# Fitting a minibinder to a DUF4186 protein

The surface this binder covers is built from helices and short stretches of loop. Tryptophans, a tyrosine and valines offer nonpolar contact, with lysines and acidic side chains scattered around them. It belongs to a DUF4186 family protein from the Terrabacteria group, and the sequence used here may be just one domain.

Target: MERIRQHAEDFISKREAPAYIANDGKQTPMRGHPVFIAQHATATCCRECIRKWHKMQPGKELSQVQQEYLVDVIMTWIQKEMERH

Starting minibinder, 93 residues: MENVDYRNLTKEQAVDLLEILIEEAARGGESVGDRLELIAVLIEVAAKNSGVSVSELAKDVVERMNEKISEEPYSEEQLRVLNEYLDVVRALM

Backbone model:
């Protein structure tokens, strides 16, 4: 869980946080890493999904508080998914 | 939507946020399959951040949505979507 959280933090800070993303909607792979799967399930996979479902303004770099919140959502989904076994 | 400190919500802010999301999904005709689990996750996160139990927050969300359903017009399809979301929330009570 700690390593997965660090990956989620890294992916959010590098791939979602920037104020402008040239290919928004395509920056999160559909498969591979467990965090990518979680991002699609929690609508944290692109800035338009983040705007719609988490009410965070596009066109502005995500604050540290916003990034931490999105990571918490991702990690909560992953934990619930593991418990469904 | 105002600049909300998502890490320091009041219970009322958490209920307001969840109401907005559920209603927008129902009125927007969104597929509910992939987003039902998201609502459950958001309730857990919001309960943590507002300092109340998941059960208490879920109960308040159901109560708010039932009031809204009784006060506002919804189509049959919108009501079907609302009830699917509310079933998820009720399971958390």
């Amino acid at each position: 869980m700690e390593r997965i959280r660090q990956h989620a933090e890294d992916f959010i800070s590098k791939r979602e946080a920037p104020a402008y993303i040239a290919n928004d909607g395509k920056q999160t792979p559909m498969r591979g890493h467990p965090v990518f799967i979680a991002q699609h399930a929690t609508a944290t996979c692109c800035r338009e999904c983040i705007r719609k479902w988490h009410k965070m303004q596009p066109g502005k770099e995500l604050s540290q508080v916003q990034q931490e919140y999105l990571v918490d959502v991702i990690m909560t989904w992953i934990q619930k998914e593991m418990e469904r076994h | 939507m105002e600049n909300v400190d998502y890490r320091n919500l009041t219970k009322e802010q958490a209920v307001d946020l969840l109401e907005i999301l559920i209603e927008e999904a129902a009125r927007g005709g969104e597929s509910v399959g992939d987003r039902l689990e998201l609502i459950a996750v958001l309730i857990e996160v919001a309960a943590k951040n507002s300092g109340v139990s998941v059960s208490e927050l879920a109960k308040d969300v159901v109560e708010r949505m039932n009031e809204k359903i009784s006060e506002e017009p919804y189509s049959e399809e919108q009501l079907r979507v609302l009830n699917e979301y509310l079933d998820v929330v009720r399971a958390l009570m």

All the structures and binding effects described here are computed, and none is measured. Each trial mutates the binder and is compared with the working design, the best version up to that point.

## The binder's opening loop and first two helices

Trial 1 changes tyrosine 6 to tryptophan, arginine 7 to asparagine and glutamate 44 to tyrosine, and the variant is far less likely to bind, by the model. In the starting design, loop residue Tyr6 hydrogen-bonds to the backbone of the target's His54 and lies against Met56 and Tyr69. Its neighbor Arg7 forms a salt bridge with target Glu68, as Glu44 in the second helix does with target Lys80. The variant cannot be placed reliably on the target, and no single mutation can be blamed.

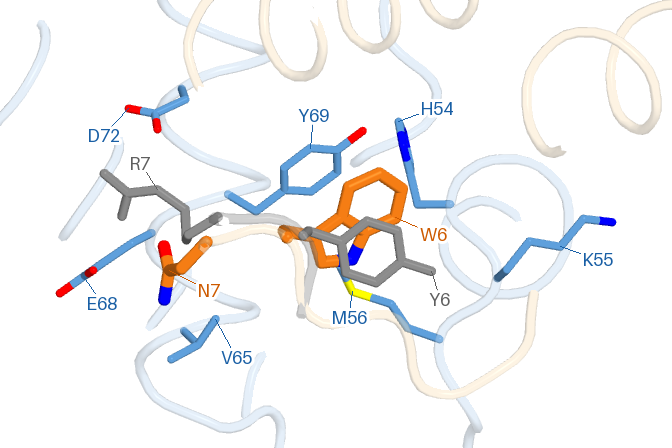
Tyrosine 6 to tryptophan and arginine 7 to asparagine, overlaid on the earlier pose near target His54, Met56, Glu68 and Tyr69, with old side chains gray, new ones orange and target residues blue. Each close-up shows one of several predicted models, with close polar atoms joined by dashes; the description keeps to bonds found in a majority of the models.

In trial 2, valine 41 to glutamine is predicted to destabilize the complex severely. From the second helix, Val41 nestles among the target's Val73, Thr76, Trp77 and Lys80. Glutamine is longer and polar, probably a poor match for this largely nonpolar spot, and again no dependable binding arrangement emerges.

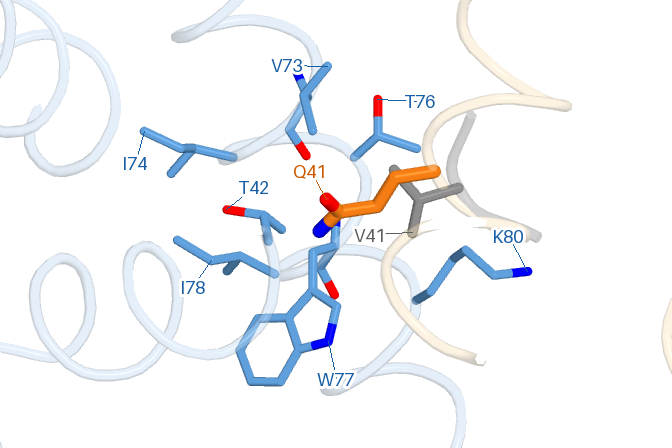
Valine 41 to glutamine, superimposed on the earlier pose beside target Val73, Thr76, Trp77 and Lys80.

Trial 3, aspartate 34 to glutamate, leaves predicted binding about the same. This loop aspartate only grazes target Ala41, and the glutamate finds no lasting partner. The binder's Arg35 also loses touch with target Ala43, at no evident cost. The starting design stays.

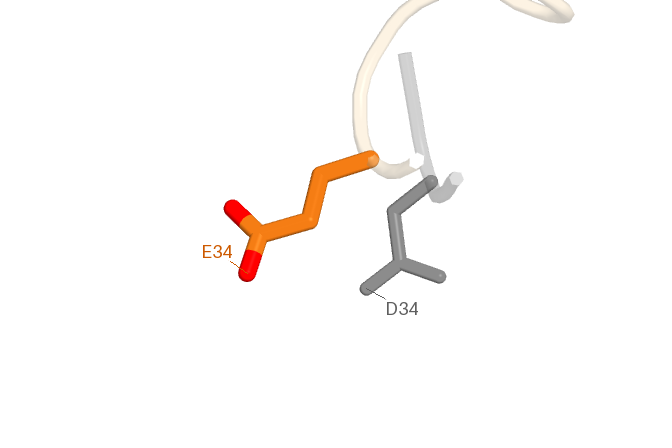
Aspartate 34 to glutamate, with no target residue near enough to appear.

Isoleucine 20 to leucine, in trial 4, comes out level by the score. In the first helix, Ile20 just brushes target Lys55, while leucine settles against it. The closer contact apparently adds little, and the mutation is not kept.

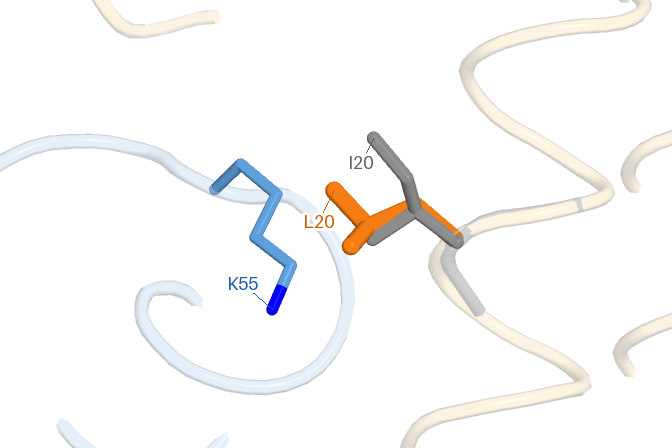
Isoleucine 20 to leucine next to target Lys55.

## Near the target's Tyr69 and Lys55

Trial 5 changes arginine 7 to leucine, which is predicted to strengthen binding greatly. Arg7 lies against the target's Val65 and Glu68, pairing with the latter's charge. Leucine gives up the salt bridge but touches both residues and adds Tyr69. An exposed salt bridge competes with water, so covering nonpolar surface may be worth more here. The binder's Ile20 also gains contact with target Lys55, and Glu24 with Lys52 and Trp53. Leu7 enters the working design.

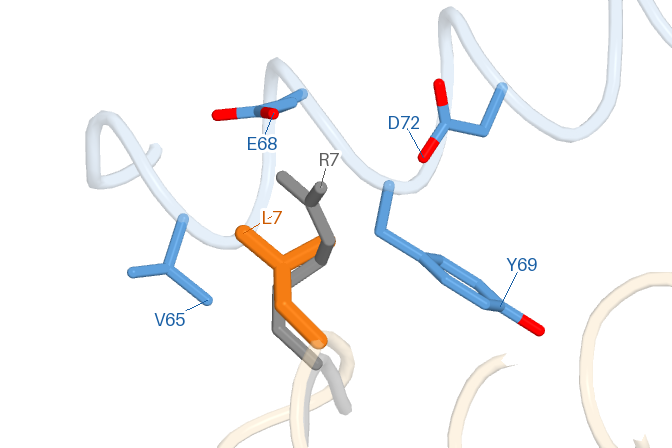
Arginine 7 to leucine among target Val65, Glu68 and Tyr69.

Trial 6 combines glutamate 24 to aspartate, arginine 35 to lysine and methionine 65 to valine. The result is far inferior by the score. In the first helix, the shorter Asp24 keeps the salt bridge to target Lys55 but no longer reaches Lys52 or Trp53. In the second, Lys35 still meets target Trp53 but lacks arginine's contact with Ala43 and its hydrogen bond to the His40 backbone. Binder position 65, in the third helix, stays clear of the target either way. The binder also shifts on the surface, and the cause cannot be narrowed to one mutation.

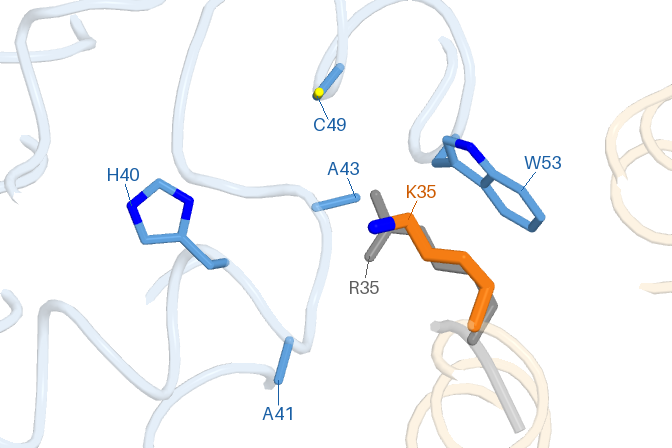
Arginine 35 to lysine near target His40, Ala41, Ala43 and Trp53.

With glutamate 2 to methionine, trial 7 is more likely to bind, by the model. Glu2, in the opening loop, has no regular partner on the target, whereas Met2 makes a backbone-to-backbone hydrogen bond with target Lys55. Since that bond does not use the side chain, methionine may help by changing how the loop sits. The working design takes on Met2.

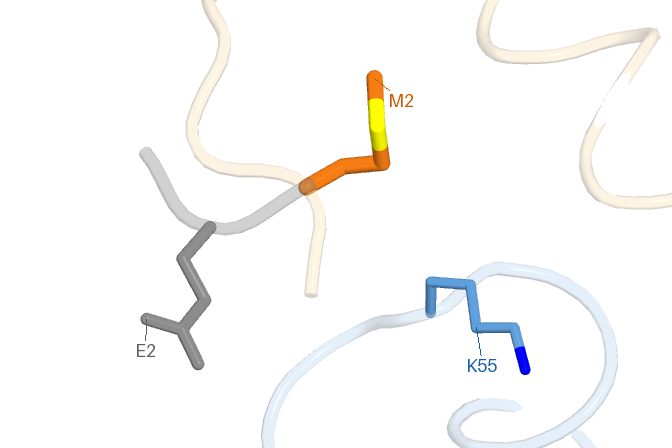
Glutamate 2 to methionine beside target Lys55.

## Along the binder's second helix

In trial 8, valine 41 to threonine is predicted to weaken binding sharply. Threonine has nearly valine's shape, with a hydroxyl replacing a methyl. It still meets the target's Val73, Thr76 and Trp77 but loses Lys80, and partly burying that hydroxyl may be costly. Elsewhere, the binder's Leu38 and Glu44 gain contacts while Ile20 and Glu24 lose some. Val41 stays.

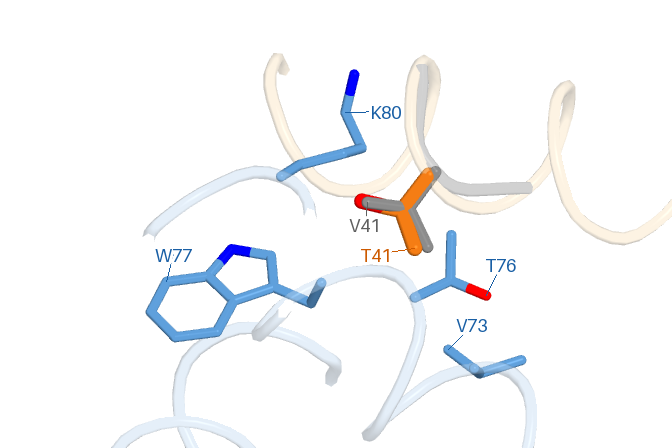
Valine 41 to threonine against target Val73, Thr76, Trp77 and Lys80.

Trial 9 makes valine 41 to threonine together with alanine 46 to leucine and asparagine 49 to histidine, a set predicted to stabilize the complex. Thr41 now touches only the target's Thr76 and Trp77. Leu46 reaches target Tyr69, which the small alanine did not, and His49 trades asparagine's faint contact with that ring for a hydrogen bond to target Asp72. The binder's Tyr6 and Leu17 also engage target Lys55, and Glu37 pairs with Lys80, though Glu24 slips off Lys52 and Trp53.

Given threonine's showing alone, Leu46 and His49 plausibly more than offset it, but their shares are unknown. All three mutations go into the working design.

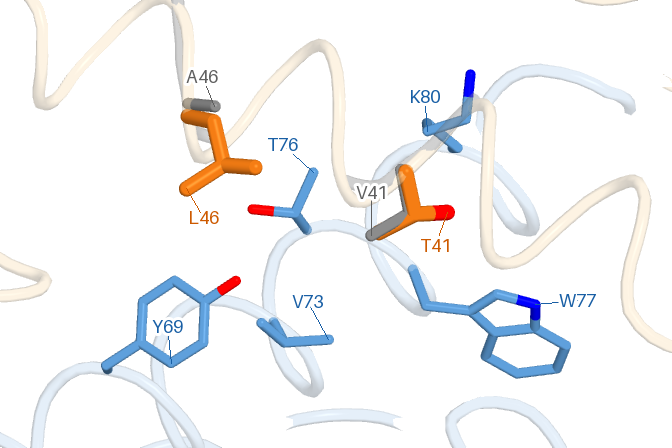
Valine 41 to threonine and alanine 46 to leucine, facing target Tyr69, Val73, Thr76 and Trp77.

Glutamate 24 to leucine, leucine 38 to valine and glutamate 44 to glutamine make up trial 10, which is much less likely to bind, by the model. Leu24 rests on the target's Lys52 and Trp53 but cannot form the salt bridge to Lys55. The smaller Val38 keeps target Thr42 and loses Trp53. Uncharged Gln44 leaves target Lys80 for Thr76, and the binder's Glu37 loses its Lys80 pairing too. Lost charge pairs and thinner packing could both contribute.

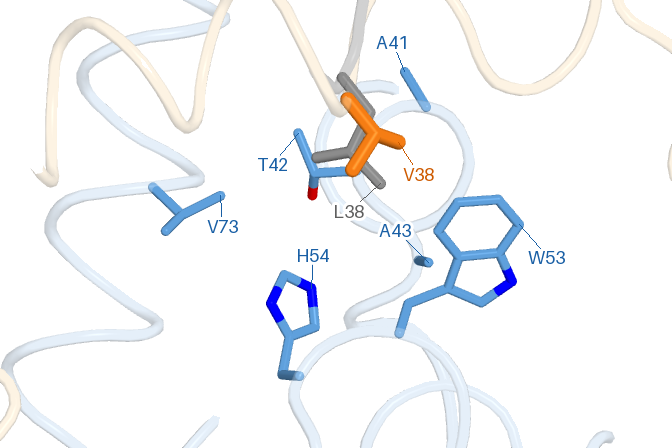
Leucine 38 to valine near target Thr42 and Trp53.

## Around the target's Trp53, His54 and Lys55

Trial 11 brings tyrosine 6 to glutamine, glutamate 24 to tyrosine and leucine 46 to valine, and is predicted to destabilize the complex badly. Tyr6 hydrogen-bonds to the target backbone at His54 and Lys55 and leans on Met56 and Tyr69; glutamine maintains none of this. Tyr24 exchanges the salt bridge for contact with target Lys52 and Trp53, and Val46 falls short of target Tyr69. Any of these losses could matter.

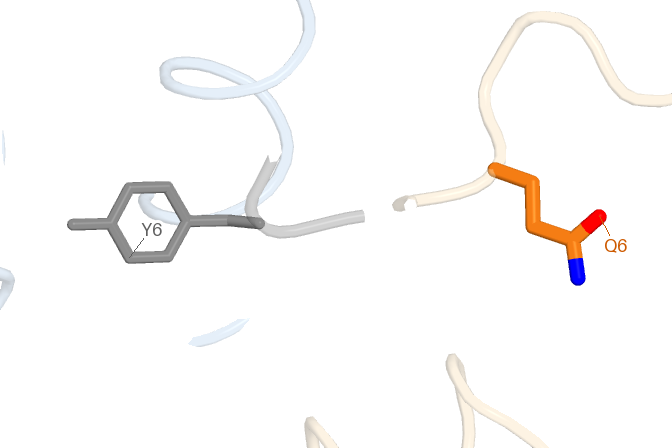
Tyrosine 6 to glutamine, with the old binder overlaid on the new pose and no target residue within drawing range.

For trial 12, the mutations are leucine 17 to tyrosine, leucine 21 to phenylalanine and leucine 46 to methionine, and predicted binding weakens greatly. Both first-helix leucines touch target Lys55, and neither replacement does. Tyr17 instead hydrogen-bonds to target His54 and the Trp53 backbone, while Phe21 retains Trp53 and Met46 retains Tyr69. Hydrogen bonds from the binder's Tyr6 to target Lys55 and from Arg35 to Ala41 disappear, as does the Glu37 salt bridge. The bulky rings may disturb the surrounding fit, though neither is tested alone.

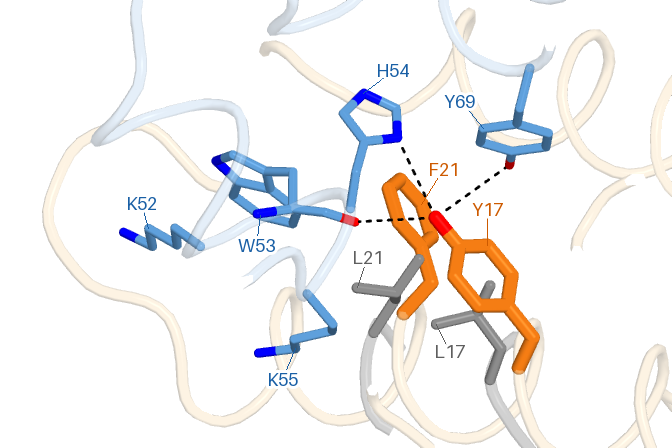
Leucine 17 to tyrosine and leucine 21 to phenylalanine alongside target Trp53, His54 and Lys55.

Trial 13 changes valine 32 to alanine, arginine 35 to lysine and asparagine 66 to arginine, with no real effect on predicted stability. Binder positions 32, in a loop, and 66, in the third helix, stay off the target. Lys35 keeps target Trp53 but drops Ala43 and the backbone hydrogen bonds to His40 and Ala41, suggesting these are dispensable in this setting. The working design is unchanged.

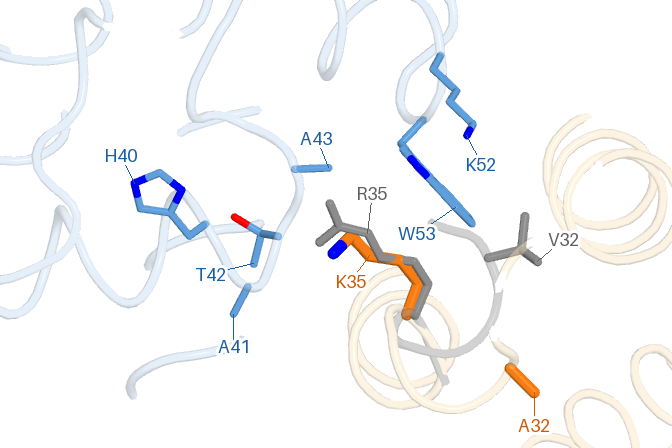
Arginine 35 to lysine and valine 32 to alanine, shown with target His40, Ala41, Ala43 and Trp53.

Tyrosine 6 to arginine, trial 14, is far inferior by the score. Arginine holds none of tyrosine's contacts, and the neighboring Leu7 loses target Glu68. A new salt bridge from the binder's Lys48 to target Asp72 does not make up the difference. This lone mutation points to Tyr6 as an anchor, probably because it combines a flat nonpolar ring with hydrogen bonding.

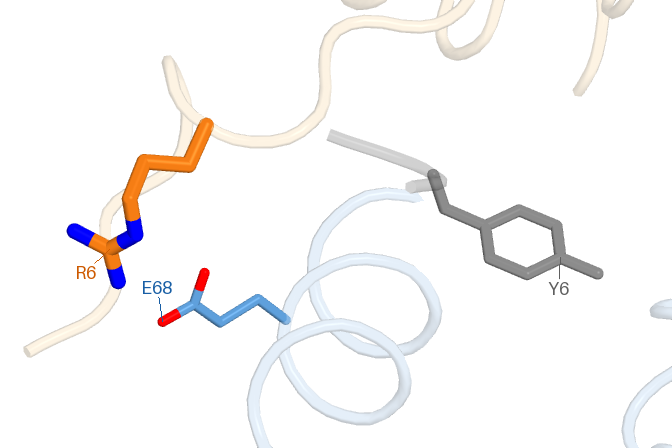
Tyrosine 6 to arginine near target Glu68, with the old binder superimposed on the new pose.

In trial 15, leucine 17 to methionine lowers the modelled likelihood of binding. Leu17 sits against target Lys55, whereas the more flexible methionine leaves it and only skims Tyr69. Leucine's compact, branched shape seems to suit this spot better, so it stays.

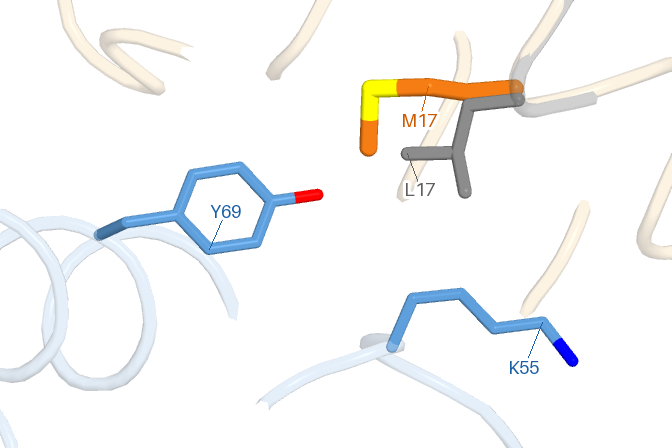
Leucine 17 to methionine near target Lys55 and Tyr69.

Trial 16, glutamate 24 to aspartate, is predicted to bind about as well as the working design and is not adopted. Either acid forms the salt bridge with target Lys55, so length appears to matter little here. Aspartate alone is thus an unlikely explanation for trial 6, although the rest of the binder has changed since.

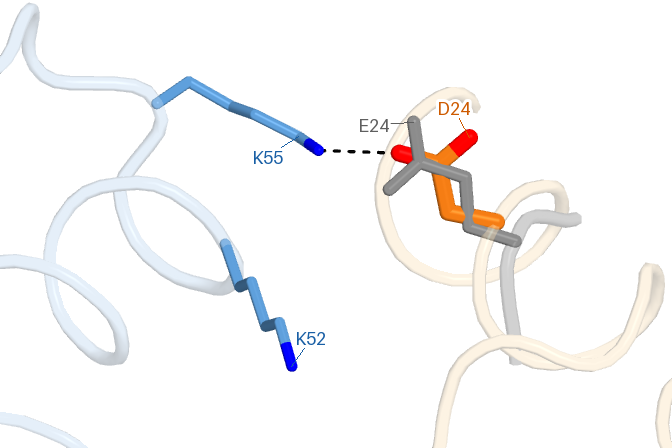
Glutamate 24 to aspartate beside target Lys52 and Lys55.

## The interface as a whole

The best design is the one from trial 9, carrying Met2, Leu7, Thr41, Leu46 and His49. It is far superior to the start by the score, and its interface is predicted with confidence.

Final design: MMNVDYLNLTKEQAVDLLEILIEEAARGGESVGDRLELIATLIEVLAKHSGVSVSELAKDVVERMNEKISEEPYSEEQLRVLNEYLDVVRALM

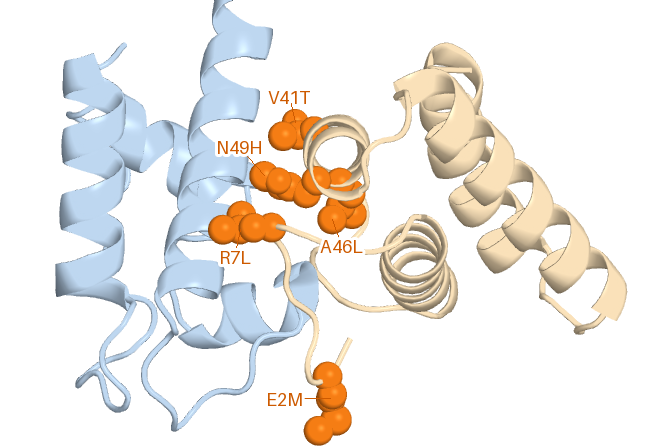
The final complex, with the target pale blue, the binder pale orange and side chains that differ from the start as orange spheres.

The predictions favor a binder that surrounds the target's Tyr69 with nonpolar side chains, here Tyr6, Leu7, Val45 and Leu46. The clearest preferences are tyrosine at position 6, which also bonds to the target backbone, and leucine over arginine at 7. Leu46 and His49, the partner of target Asp72, are supported only jointly. Methionine is favored at 2, although its backbone bond is not seen in the final interface.

Around the target's Trp53 and Lys55, the favored design has leucines at binder positions 17, 21 and 38, with either acid at 24. The binder's Glu37 and Glu44 face target Lys80. Evidence for these comes mostly from combined mutations, apart from Leu17 and the interchangeable acids at 24. Position 41 appears to need a small side chain: valine beats threonine in a direct comparison, and threonine succeeds only alongside Leu46 and His49.

The predictions argue against replacing Tyr6, putting glutamine at 41 or using methionine at 17. More tentatively, they discourage aromatic rings at 17 and 21, smaller side chains at 38 and 46, and removing the negative charges at 24 and 44.